# Mutating a nanobody against a bacterial four-helix bundle

The target is a four-helix bundle protein from the bacterial candidate phyla, and the sequence used may be one domain of it. Its binding site spans two helix ends and the neighboring loops.

Target sequence: MYNGPELNESINSFTDLNAWKKAHELVLDIYSVTKTFPREELFGLVSQMRRAGASVTSNIAEGFSRNSSKEKIQFYTTAKGSLTELQSQLMIGRDIGYMLSHNFDDLFKKSKVVHKLVNGLIKTSKSYVI

Starting nanobody: QVQLQESGGGSVQAGGSLRLSCVASGSISSIKPMDWYRQAPGKQRELVAGINILRQTEYGDFVKGRFTISRDNAKNTVYLQMDSLKPEDTAVYYCAAFIRLRSGRYEDYWGHGTQVTVSS

Folding the sequences together gives this model.
């Protein structure tokens, strides 16, 4: 590519959004880490964490596709709610002892990055209402 | 209220072995993950190894199969078997643990560290 790193490419798809890219990375890491959880949790904590993670990326993609700023804000806020749910579940995984320390620290740090990026989408969508 | 104490450090020639131990004592209900970190002078602390209650393990990339972490839950102890030691392994090694206290609170604890010195 050329060497102008801050010149953005046009946003043509939800996959161009930093919020989606970082949320997608987080979701894939959730799938990888939860493979190591006890089999008894397959339909418990594992299922819940994977559903919450997938909901973050899905709601970002849905919000991107909407033309109404009000609808965009609604989906992005739902994505943020799903992310908070995932953060609570990460703490459960840590506290019951299923997680290596590095995995918890890494995933929780990534979740905070996603949280900031989703807030940015909400803020941008709100500014468009004016 | 909880104390982590490392032991087993010292000086060894390159190619040699050391076994570190870390014992947790105090008002402990249960110990969750236990880890070994190291810090060489002028460098940032880095993960050496970690082990959870399921005995699943993780190692820093530099370990390359030379070290083995294990735990004895009955003794509240974590071990680091260090084989094929290199001069670049010279550092202070720290034990860390995430612990549920008898009060029900969860807290991170760190040991004081033990010096490992590997001569060429």

The nanobody's three binding loops (CDRs) met the target at Thr36, Pro38 and the stretch from Arg94 to His102. Numbering runs sequentially along each chain, with no antibody scheme. All interfaces here were modelled, and their effects on binding were computed rather than measured. Each set of nanobody mutations was made on the best design so far, the working design.

## Pro33 to Ser, Asp35 to Pro and Ile51 to Leu

In CDR1, Pro33 rested against target Ser101 and Asp35 hydrogen-bonded to it, while CDR2's Ile51 grazed target Leu100. The mutations were predicted to be severely damaging and were dropped. No reliable binding position emerged. Proline cannot make aspartate's hydrogen bond, which is one possible cause.

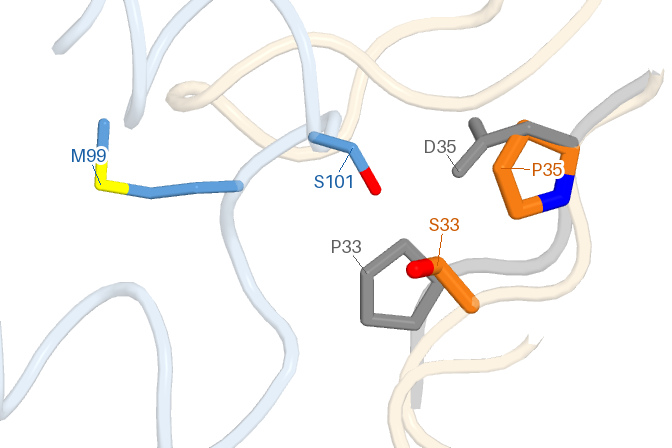
Pro33 to Ser and Asp35 to Pro, laid onto the earlier pose by target Met99 and Ser101, with old side chains gray, new ones orange and target residues blue. These views use one predicted model apiece and draw its polar contacts as dashes; only those that persist from model to model count as bonds in the text.

## Phe98 to Arg

Phe98, in CDR3, lay against target Arg94. Computed binding went up, making this the working design. Arginine kept that contact and added a salt bridge to target Asp95, which probably outweighed the repulsion from Arg94. The nanobody's Lys32 and Asn52 also gained contacts with target Asp95 and Leu100, respectively.

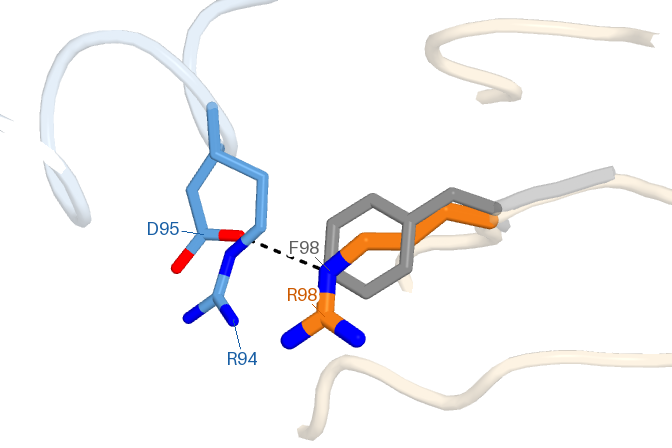
Phe98 to Arg beside target Arg94 and Asp95.

## Lys32 to Val and Tyr106 to Lys

CDR1's Lys32 touched target Asp95 and Gly97, and CDR3's Tyr106 leaned on Asp95. This pair was predicted to destabilize the complex greatly and was discarded. The model could not place the nanobody with confidence, and either mutation could have been responsible.

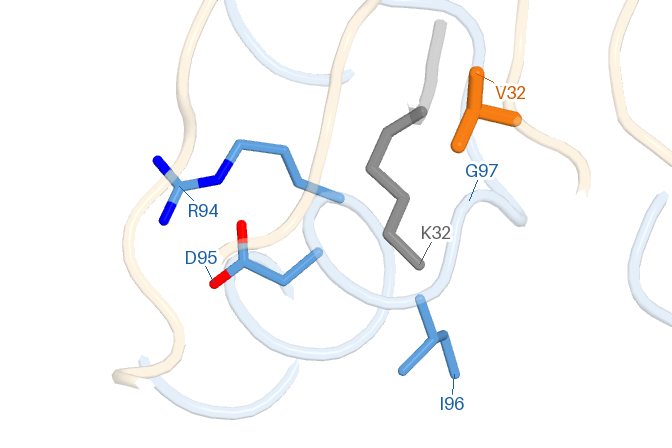
Lys32 to Val near target Arg94, Asp95, Ile96 and Gly97.

## Glu58 to Asp and Arg98 to Asn

Glu58, in CDR2, contacted target Leu100 and His102, while Arg98 paired with target Asp95. Computed binding fell sharply, so neither mutation was kept. The pose was uncertain, but neutral asparagine cannot form a salt bridge, making it a plausible suspect.

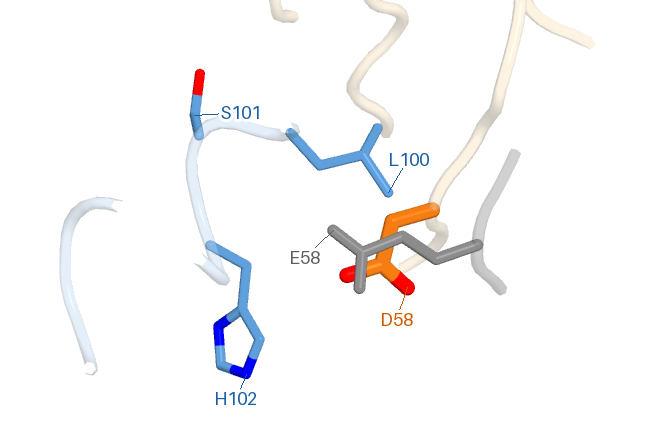
Glu58 to Asp near target Leu100, Ser101 and His102.

## Gln56 to Glu

CDR2's Gln56 hydrogen-bonded to the backbone of target Thr36. The mutation was computed to be unfavorable, and glutamine stayed. Glutamate still hydrogen-bonded to Thr36 and touched Leu100, but the backbone bond was gone. Glutamine's amide can donate a hydrogen to a backbone carbonyl, which may be what a carboxylate could not replace.

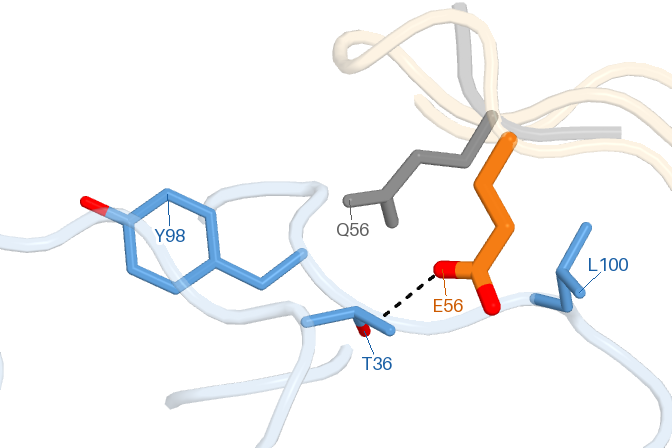
Gln56 to Glu with target Thr36, Tyr98 and Leu100.

## Asp35 to Val

Asp35 supplied the hydrogen bond to target Ser101. Valine was predicted to be highly damaging and was rejected. No dependable pose remained after this single change, suggesting that the serine needs a polar partner here.

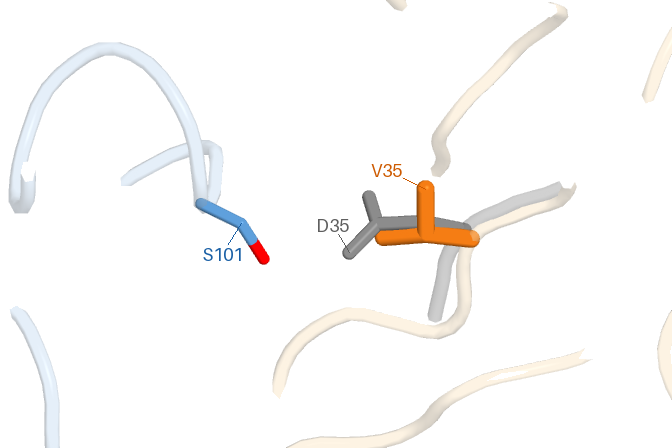
Asp35 to Val, laid onto the earlier pose beside target Ser101.

## Ile53 to Pro and Tyr106 to Arg

CDR2's Ile53 sat against target Gly97, and Tyr106 against target Asp95. Computed binding dropped steeply, and the working design stood. The model found no convincing arrangement. As with the earlier lysine, a positive charge at 106 may have been unwelcome despite the nearby aspartate, though neither was tested alone.

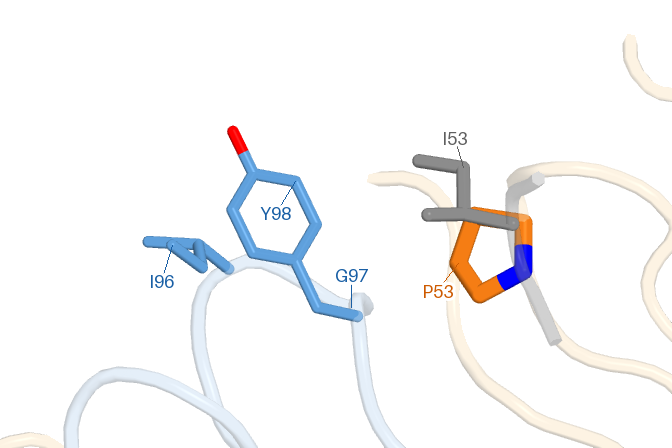
Ile53 to Pro, laid onto the earlier pose by target Ile96, Gly97 and Tyr98.

## Gln56 to Ser

This mutation also replaced the partner of target Thr36's backbone. It was predicted to destabilize the complex and was set aside. Serine only brushed Thr36 and Leu100, probably being too short to make the hydrogen bond.

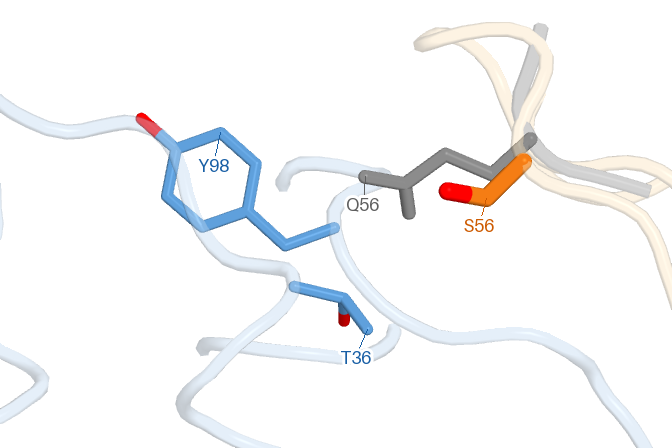
Gln56 to Ser near target Thr36 and Tyr98.

## Lys32 to Gly and Gln56 to Asn

Lys32 lay along target Asp95 and Gly97, and Gln56 reached target Thr36. Computed binding went down, so both were retained. Glycine made no lasting contact, asparagine merely skimmed Thr36 and Leu100, and the nanobody's Pro33 lost target Ser101. Asparagine has glutamine's amide on a shorter chain, hinting again that reach matters.

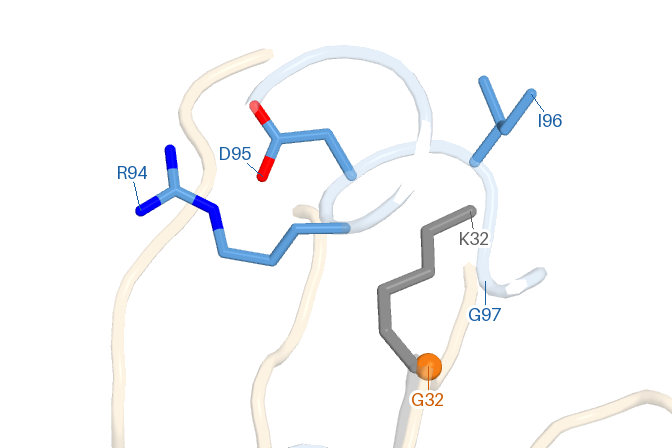
Lys32 to Gly near target Arg94, Asp95, Ile96 and Gly97.

## Lys32 to Gly, Glu58 to Asp and Tyr106 to Phe

Lys32 and Tyr106 both touched target Asp95, while Glu58 met target Leu100 and His102. The trio was predicted to be tolerated, with no clear gain, and was not carried forward. Glycine again lacked steady contact, and the nanobody's Asn52 lost Leu100. However, aspartate hydrogen-bonded to His102 and phenylalanine stayed on Asp95. This points toward the asparagines at 98 and 56 as the trouble in the earlier pairs.

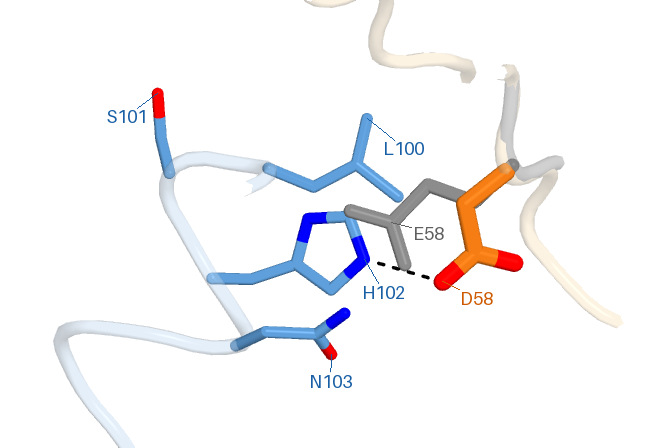
Glu58 to Asp beside target Leu100, Ser101, His102 and Asn103.

## Pro33 to Val and Tyr106 to Phe

Pro33 bordered target Ser101, and Tyr106 bordered target Asp95. Together the mutations were predicted to be advantageous, and both entered the working design. Valine lightly touched target Met99 and Ser101, while phenylalanine held the Asp95 contact, so the tyrosine hydroxyl appeared dispensable. The contacts do not explain the gain.

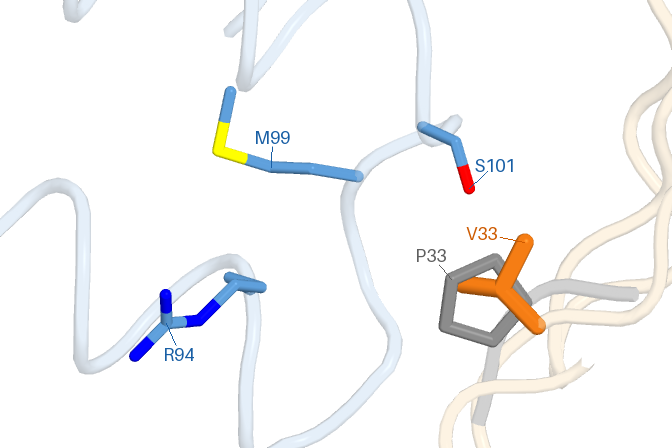
Pro33 to Val near target Arg94, Met99 and Ser101.

## Ile53 to Val, Glu58 to Asp and Phe106 to Ile

In the updated model, Ile53 shared a backbone-to-backbone hydrogen bond with target Gly97, Glu58 touched target Leu100 and bonded to the His102 backbone, and Phe106 met target Asp95. The combination was predicted to stabilize the complex and became the working design. Valine and isoleucine preserved their predecessors' contacts, aspartate kept only Leu100, and the nanobody's Lys32 gained target Ile96. Smaller side chains may have let the loops settle better, but no single mutation can be credited.

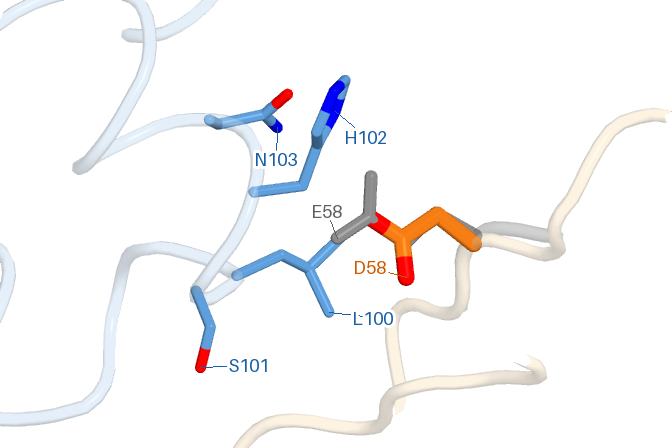
Glu58 to Asp with target Leu100, Ser101, His102 and Asn103.

## Asp58 to Thr and Arg98 to Asp

Asp58 rested on target Leu100, and Arg98 bridged to target Asp95. The result was computed to be strongly unfavorable and was discarded. No trustworthy pose was found. Aspartate at 98 would likely repel Asp95, although threonine may share the blame.

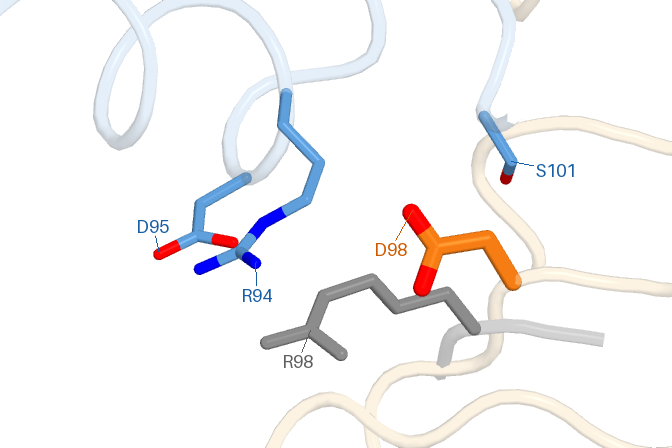
Arg98 to Asp near target Arg94, Asp95 and Ser101.

## Asp35 to Asn and Leu54 to Val

Asp35 bonded to target Ser101, while CDR2's Leu54 nestled against target Pro38 and Tyr98. Computed binding went far down, and neither mutation was adopted. Asparagine kept the hydrogen bond, but valine left Tyr98 and scarcely reached Pro38. The nanobody's Gln56 also lost its bond to the Thr36 backbone, bonding elsewhere on that residue, and Lys32 lost Asp95. Poorer hydrophobic packing is a likely cause, though the missing charge at 35 could also matter.

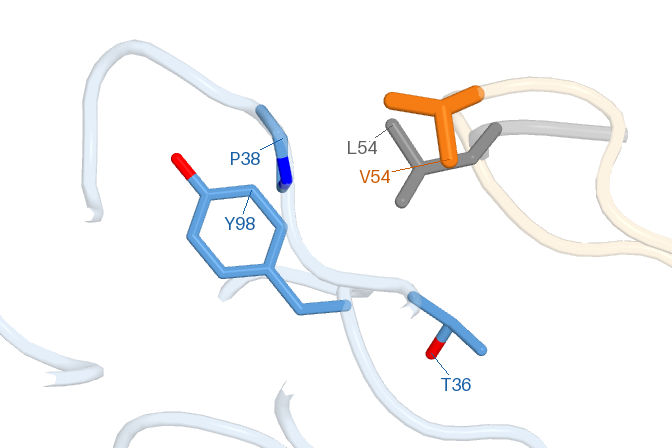
Leu54 to Val beside target Thr36, Pro38 and Tyr98.

## Val53 to Thr, Leu54 to Val and Arg98 to Tyr

Val53 held target Gly97, Leu54 covered target Pro38 and Tyr98, and Arg98 paired with target Asp95. These mutations were predicted to be very damaging and were dropped. The nanobody's placement became uncertain. Shortening Leu54 and removing the salt bridge could both have contributed.

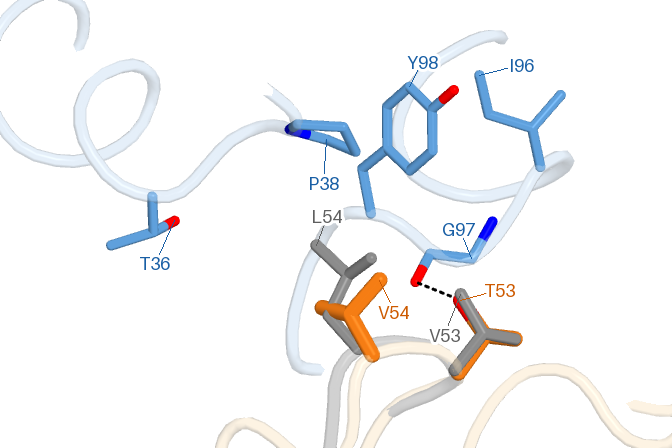
Val53 to Thr and Leu54 to Val near target Thr36, Pro38, Ile96, Gly97 and Tyr98.

## Ile51 to Val and Val53 to Pro

Ile51 grazed target Leu100, and Val53 bonded to target Gly97 through its backbone. Computed binding was essentially unchanged, so the working design stayed. Valine still grazed Leu100. Proline, lacking a backbone NH, lost the hydrogen bond but kept touching Gly97. The nanobody's Asp58 gained a hydrogen bond to target His102, perhaps compensating, while Lys32 lost Ile96. Proline's acceptability here casts more suspicion on arginine at 106 in the earlier pair.

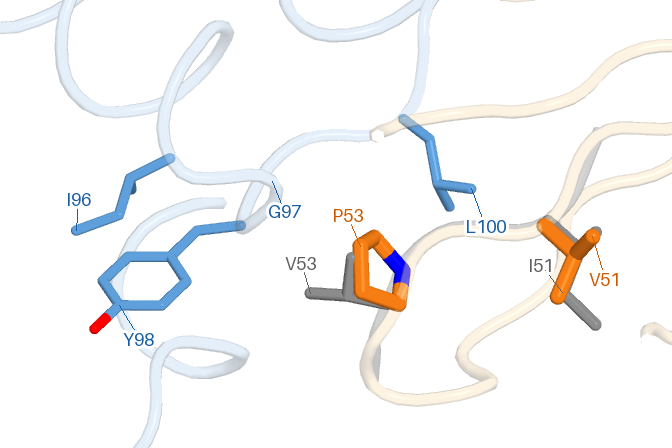
Val53 to Pro and Ile51 to Val with target Ile96, Gly97, Tyr98 and Leu100.

## What the predictions favor

The best design carried Pro33 to Val, Ile53 to Val, Glu58 to Asp, Phe98 to Arg and Tyr106 to Ile. Its interface was modelled with confidence, and its predicted binding was far better than the starting nanobody's.

Final nanobody: QVQLQESGGGSVQAGGSLRLSCVASGSISSIKVMDWYRQAPGKQRELVAGINVLRQTDYGDFVKGRFTISRDNAKNTVYLQMDSLKPEDTAVYYCAARIRLRSGRIEDYWGHGTQVTVSS

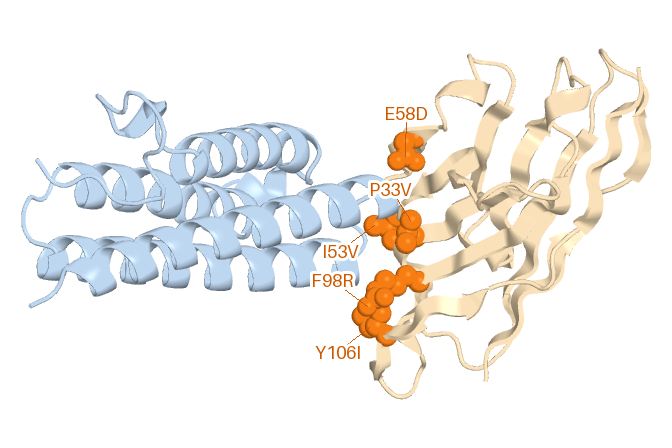
The final complex, with the target pale blue, the nanobody pale orange and side chains that differ from the start as orange spheres.

The predictions favor a nanobody with arginine at 98 to pair with target Asp95, aspartate at 35 to bond to Ser101, and glutamine at 56 to reach the Thr36 backbone. They also favor leucine at 54, against target Pro38 and Tyr98, though it was never changed alone. The nanobody's Asn52, bonded to the Tyr98 backbone, and framework Leu47, against His102, were never varied.

There was more freedom elsewhere in the nanobody. Position 53 accepted isoleucine, valine or proline, 58 either acidic residue, and 106 an aromatic ring or isoleucine. The predictions argue against removing Arg98, putting a nonpolar residue at 35, and shortening or charging Gln56. On evidence from combined mutations only, they also discourage shrinking Leu54 or placing a positive charge at 106.